# Designing a minibinder for a thioredoxin-like fold protein

An isoleucine in a loop, its branched hydrocarbon side chain followed by two small serines, is the landmark of this site on a thioredoxin-like fold domain-containing protein from Bacteria candidate phyla. All structures and binding outcomes here are computed, and none is measured.

The target sequence: MTIEVLGSGCAKCKKLHELTKAAAAELGLQTEIVYSTDIEKIITMGAISSPVLALNGKPVLVGSVPDIQTIKKLLAAHTEEKDGEEGCCSGKEICDIRCAPQNPPAGESCSCGSC

The starting minibinder, 92 residues long: SNPDFEAKARAAGMSEAEIDRFMLENDVIDYNFYRRMARTYRRLHFRPAVRAGDRRAARRARRTVRRIYRMARYNERQSYRALAKIMRARNQ

Folding the sequences together gives this model.
Amino acid sequence: MTIEVLGSGCAKCKKLHELTKAAAAELGLQTEIVYSTDIEKIITMGAISSPVLALNGKPVLVGSVPDIQTIKKLLAAHTEEKDGEEGCCSGKEICDIRCAPQNPPAGESCSCGSC
Amino acid sequence: SNPDFEAKARAAGMSEAEIDRFMLENDVIDYNFYRRMARTYRRLHFRPAVRAGDRRAARRARRTVRRIYRMARYNERQSYRALAKIMRARNQ
């Protein structure tokens, strides 16, 4: 299992990294958590916001820093199994930013559906 | 990092700890990082779509580039507005 935190090094990115490390430790995971500022990698993964938490190369959080319990649930869902619920859209994988529902009724469906 | 925002906060008298907390609580993004992200997105998706003659992909990529810029500018303006409010409160 690969756990990555990507972002600009801002306060949110540091907080997400800290919380992800704490969540992994509480679950007993010994996986190293990689931190990266690689913009091309963020975009290639399908994200356009920072920070990003990616599990097994797939973004599961974009642009937000939830509480540690949410992060623990995401990590636990991926420890044994990469299928299940996280497909490209289950984590609202990034569609949060592009799916601001207020604006695009104009046939542009929320991109989280078409990732 | 958000060096322009951090510099302004420092000039207004905030300590490093105050700045870090403020940026987290107010969702302050790195505006220049997002500008680089928009340029990178254009390079990786827009330009190739144009070269391939894929007009729909090019249009989608252009819209995405614009969204990145809009999101970043909106956050930046809200961040400075929040900073100004904090500076006013300190005079009380």

Binder helix 2 lies across target I39, I42 and I43 and joins helix 3 around the loop isoleucine, I48. Each candidate makes substitutions in the reference, the best binder so far, and these carry forward only if it comes out ahead.

1. What happens with F to Q at position 33, Y to W at position 34 and M to A at position 37? The candidate comes out far behind in the prediction. On helix 2, Q33 loses target G7 and I42, and A37 keeps only I39 of the target's isoleucines. W34 reaches across them but loses the tyrosine's hydrogen bond to the target's S50 backbone. The binder shifts, and the blame cannot be assigned to one substitution.

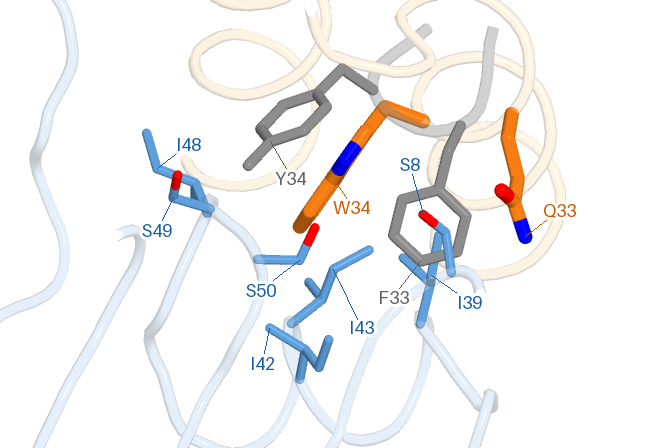
Y to W at position 34 and F to Q at position 33 (old side chains gray, new orange), with target S8, I39, I42, I43 and I48 to S50 in blue. Dashes in these pictures mark polar contacts in a single prediction; the discussion ignores those that don't recur across predictions.

2. How does Y to W at position 34 fare alone? It too falls far behind. Binder Y34 rests against target S49 and S50 and bonds to the S50 backbone, whereas W34 lies against I48 and S49 without that bond. Binder S1 and D30 also lose target S8. A larger ring apparently cannot replace a well-placed hydroxyl.

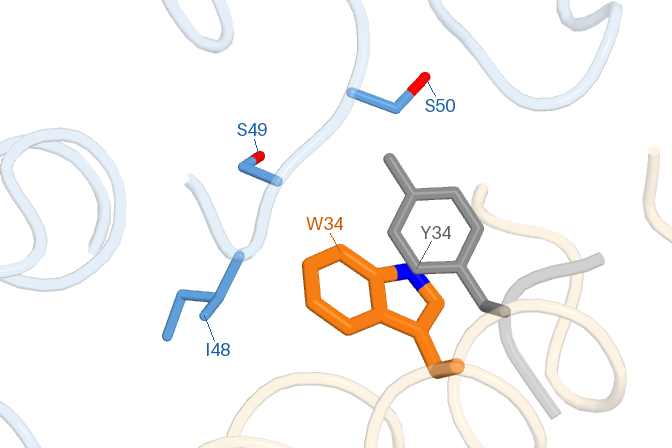
Y to W at position 34, with target I48, S49 and S50.

3. What about F to N at position 33, Y to I at position 34 and R to M at position 36? The prediction puts this candidate far behind. The binder moves, with N33 keeping only target S8, I34 finding no steady partner and M36 just grazing target I39. Removing both aromatic rings probably leaves too little to cover this surface.

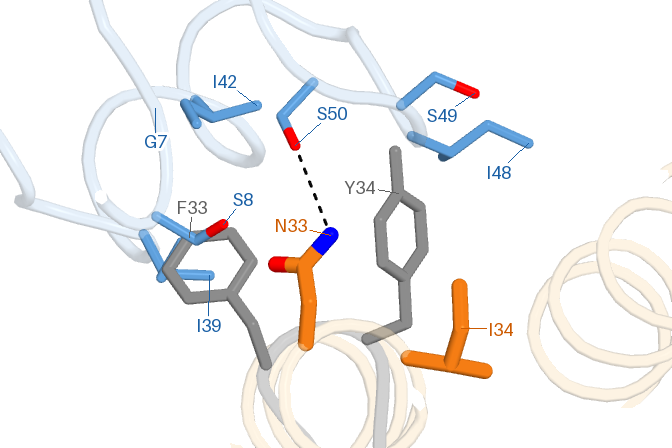
F to N at position 33 and Y to I at position 34, with target G7, S8, I39, I42 and I48 to S50.

4. Where does Y to L at position 34 land? It comes out behind the reference. Leucine only brushes target I48 and S49, and its side chain cannot bond to the S50 backbone. Hydrophobic character alone seems insufficient here.

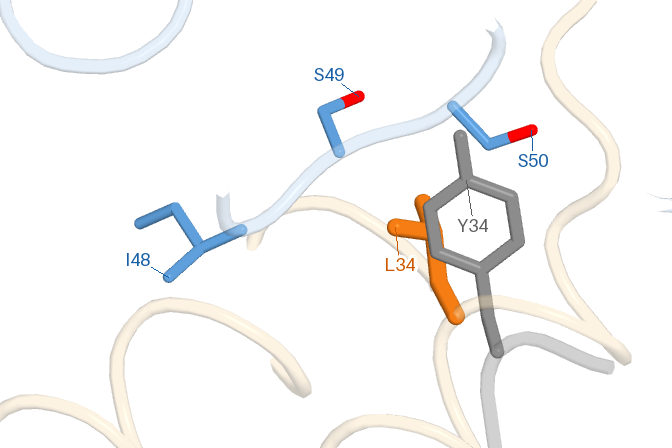
Y to L at position 34, with target I48, S49 and S50.

5. What does S to E at position 1 do? The candidate finishes behind. At the binder's tip, S1 shares a backbone hydrogen bond with target S8, while E1 has no lasting contact. Since that bond uses no side chain, glutamate may act by changing how the terminus lies.

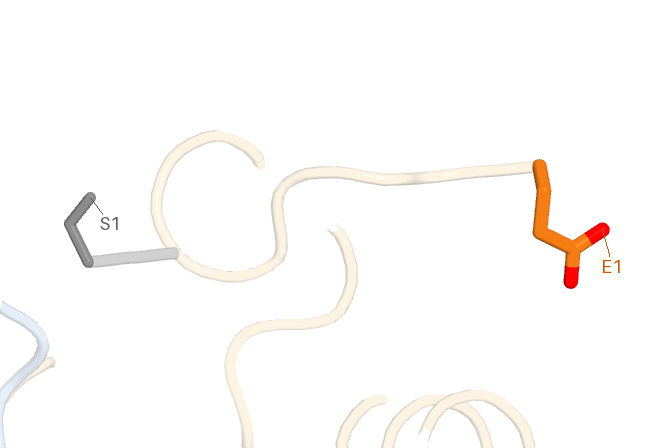
S to E at position 1, with the old binder laid onto the new pose.

6. What follows from P to R at position 3, F to D at position 5, L to I at position 24 and V to I at position 65? This candidate comes out ahead in the prediction and becomes the reference. D5 on helix 1 approaches target K12 and K15, I24 on helix 2 gives up target A11 and K12, and R3 and I65 stay off the interface. As the binder shifts, F22 meets target A11, and N26 settles against target C10 and bonds to the A11 backbone. These gains may outweigh the lost links from binder S1 and D27, but no single substitution can claim the credit.

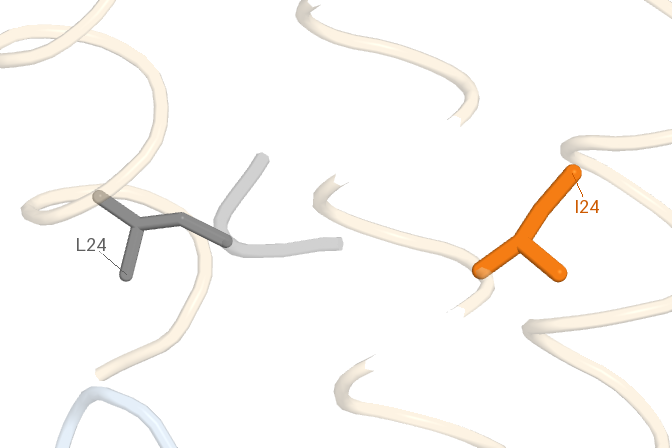
L to I at position 24, with the old binder laid onto the new pose.

7. How do D to L at position 5, K to A at position 8, I to P at position 29 and M to L at position 71 compare? Together they come out far behind. Binder I29 rests on target S8 and C10, and P29 loses both. L5 leaves the target's lysines, L71 still grazes target I48, and the newly gained contacts of binder F22 and N26 vanish. Proline may distort helix 2, though it is not tested alone.

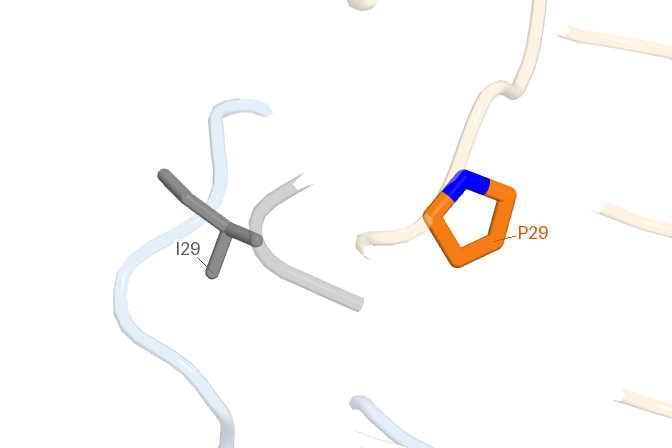
I to P at position 29, with the old binder laid onto the new pose.

8. What comes of N to S at position 2, Y to F at position 34, R to K at position 43 and M to W at position 71? The result is far behind the reference. F34 keeps the ring but lacks the hydroxyl that bonds to target S50, a likely cost. K43 loses the salt bridge to target E40, while S2 and W71 give up faint contacts.

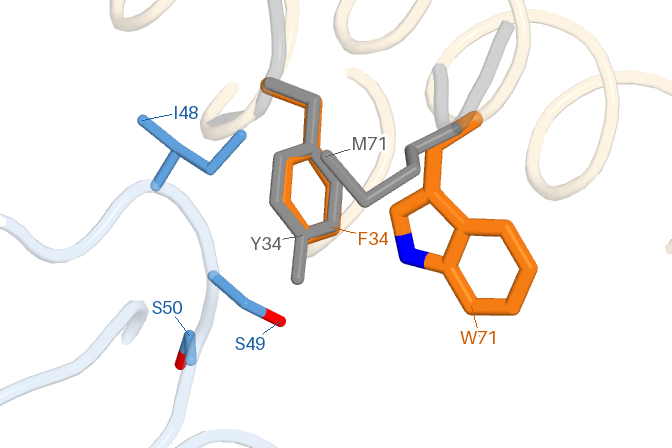
Y to F at position 34 and M to W at position 71, with target I48, S49 and S50.

9. What about N to W at position 2, R to N at position 43 and I to V at position 68? This set comes out behind. Short, neutral N43 cannot keep the salt bridge to target E40, which is a plausible cause. W2 also loses a light touch on target K12, while V68 on helix 3 still meets target I48.

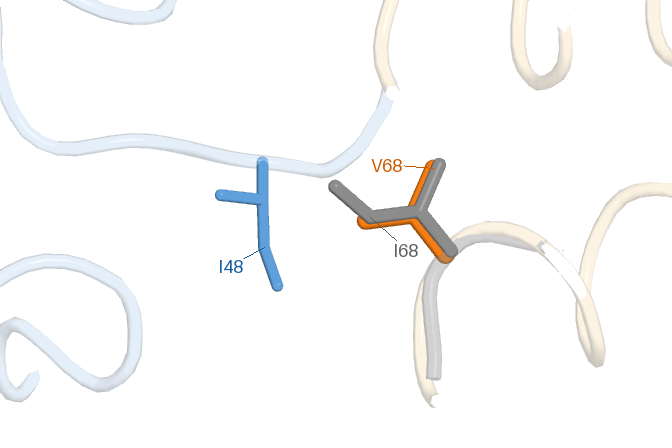
I to V at position 68 beside target I48, with the old binder laid onto the new pose.

10. How does D to E at position 4 fare? It comes out level, so the reference stays. On helix 1, the longer acid turns a glancing contact with target K15 into a salt bridge, yet brings no clear predicted gain.

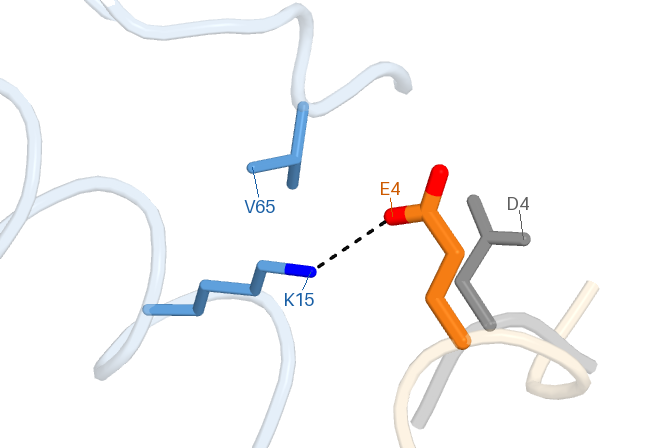
D to E at position 4, with target K15 and V65.

11. What happens with F to E at position 33, R to L at position 43 and R to Q at position 67? The candidate ends far behind. E33 forms hydrogen bonds with target S8 and S50 but loses G7 and I42. L43 drops the bridge to target E40, and Q67 stays against target I48. The binder shifts, pulling its F22 and N26 off the target. The new polar bonds apparently do not repay these losses.

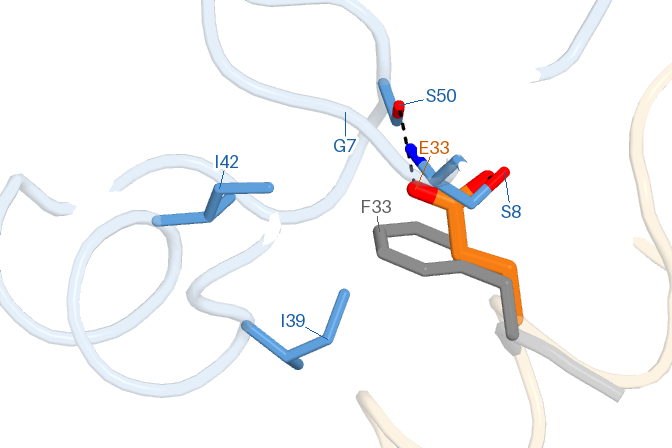
F to E at position 33, with target G7, S8, I39, I42 and S50.

12. Where does K to D at position 8 land? It comes out ahead in the prediction and is carried forward. Binder K8 holds a positive charge near target K15, whereas D8 forms a salt bridge with it. Nearby on helix 1, D5 gains a bridge to target K12. Replacing repulsion with attraction is the likely reason.

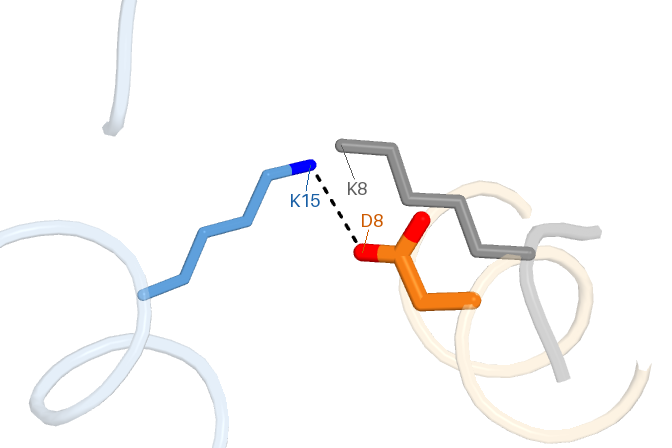
K to D at position 8, with target K15.

13. What follows from F to L at position 22, N to I at position 26, Y to H at position 34 and L to Y at position 44? The prediction places them far behind. The original helix 2 residues span the site, from target C10 and A11 through S49 and S50 to E40 and I43. The new binder cannot be placed reliably, so its contacts offer no explanation.

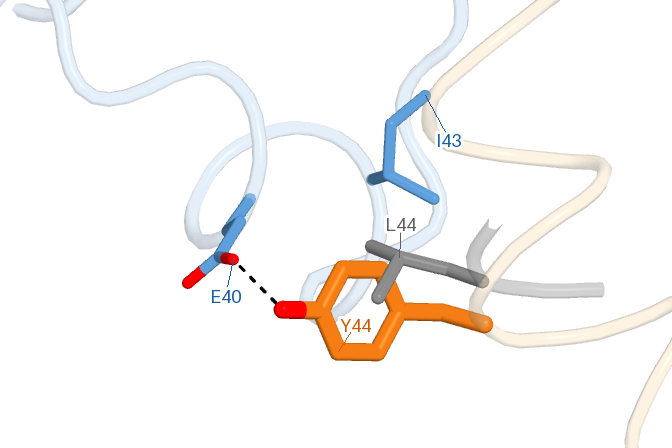
L to Y at position 44, with target E40 and I43.

14. How do D to E at position 4, I to L at position 24 and I to V at position 86 compare? They come out ahead, and all three enter the reference. E4 now brushes target K15, while binder positions 24 and 86 have no steady target contact before or after. The contacts do not explain this gain.

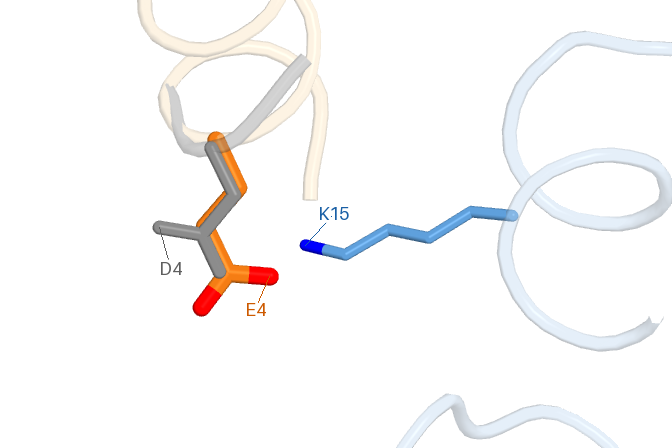
D to E at position 4, with target K15.

15. What does Y to F at position 41 do? The candidate finishes about even and is not kept. Either ring lies against target I43 and I48, suggesting that this helix 2 tyrosine has little need of its hydroxyl.

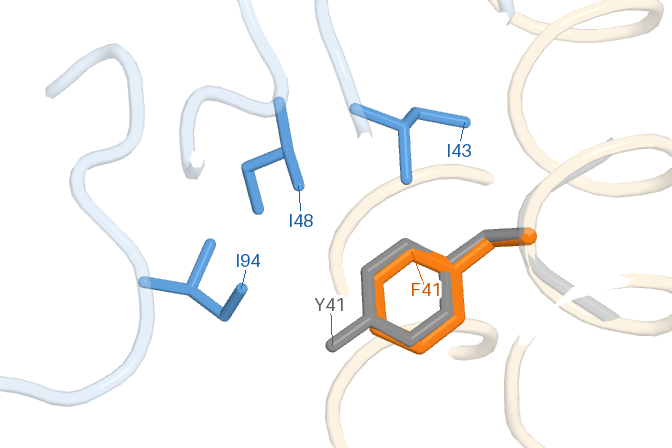
Y to F at position 41 with target I43, I48 and I94, the old binder laid onto the new pose.

16. What comes of D to N at position 5, Y to E at position 34, R to L at position 67 and I to T at position 68? This candidate comes out far behind. N5 still touches target K12 but loses the salt bridge, E34 leaves target S49 and S50, and L67 and T68 lose target I48. A looser hold on that loop probably contributes.

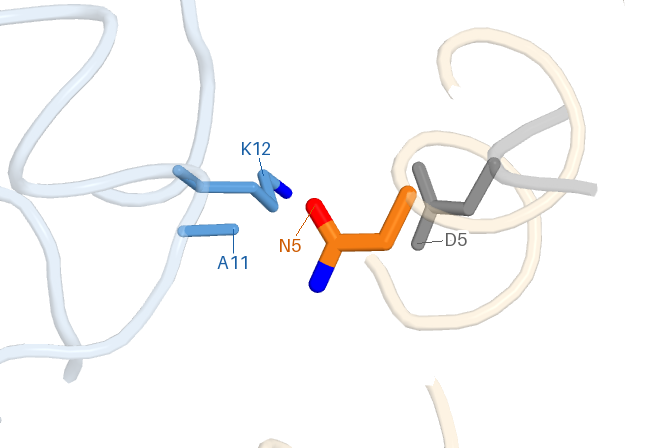
D to N at position 5 with target A11 and K12, the old binder laid onto the new pose.

17. How does R to K at position 36 fare? It draws level, leaving the reference unchanged. Both side chains lean on target I39, probably through their hydrocarbon stems.

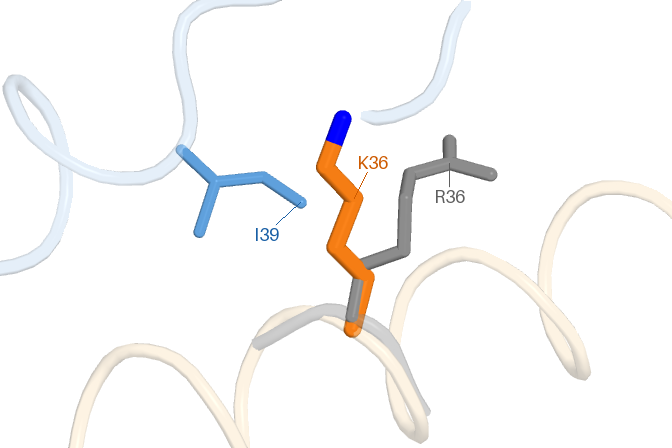
R to K at position 36, with target I39.

18. What happens with R to E at position 3, D to L at position 5, D to E at position 8 and M to R at position 71? The combination comes out behind. E3 stays off the target, E8 keeps the bridge to target K15, and R71 adds a bond to the target's I48 backbone. L5 touches target A11 and K12 but gives up the K12 salt bridge, which may outweigh the additions.

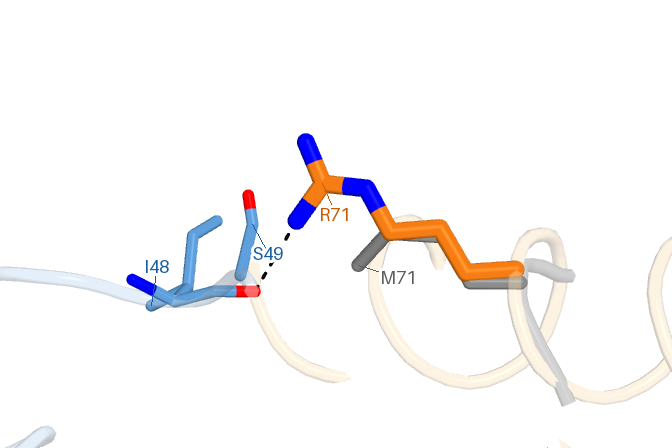
M to R at position 71, with target I48 and S49.

19. Where does R to K at position 43 land on its own? It comes out level, and R43 stays. Lysine preserves the salt bridge to target E40 here, so this substitution alone is unlikely to explain candidate 8.

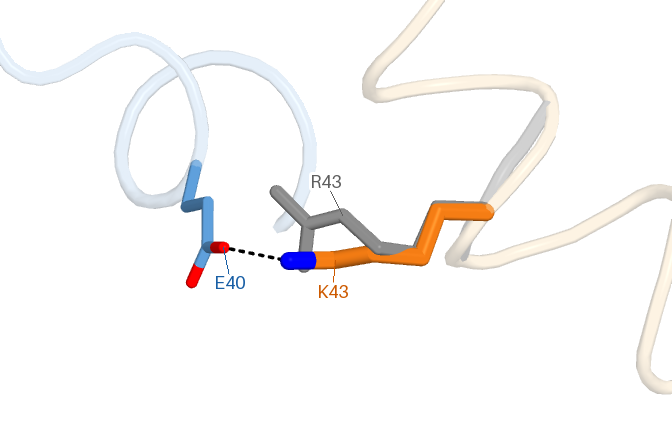
R to K at position 43 beside target E40, with the old binder laid onto the new pose.

The best design is candidate 14, which also carries the substitutions of candidates 6 and 12, except that position 24 returns to leucine. It comes out far ahead of the start in the prediction, with a confidently modelled interface.

Its sequence: SNREDEADARAAGMSEAEIDRFMLENDVIDYNFYRRMARTYRRLHFRPAVRAGDRRAARRARRTIRRIYRMARYNERQSYRALAKVMRARNQ

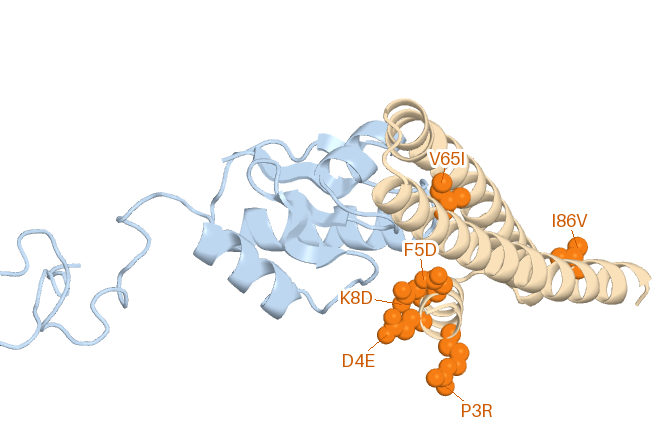
The final complex, with the target pale blue, the binder pale orange and side chains that differ from the start as orange spheres.

The predictions favor a hydrophobic center on helix 2, where F33, M37, T40, Y41 and L44 cover the target's isoleucines, while T64, I68 and M71 on helix 3 close around target I48. The clearest preference is tyrosine at binder position 34, with its ring on target S49 and its hydroxyl bonded to the S50 backbone. Binder F22, N26, I29 and D30 extend the interface over target S8, C10 and A11.

At the edges, the predictions favor complementary charges: acids at binder positions 5 and 8 facing target K12 and K15, and arginine or lysine at position 43 facing target E40. The binder tolerates phenylalanine at position 41 and lysine at position 36. The predictions argue against replacing Y34 or leaving a positive charge at position 8. They also disfavor polar residues at position 33 and proline at position 29, though that evidence comes only from combined substitutions.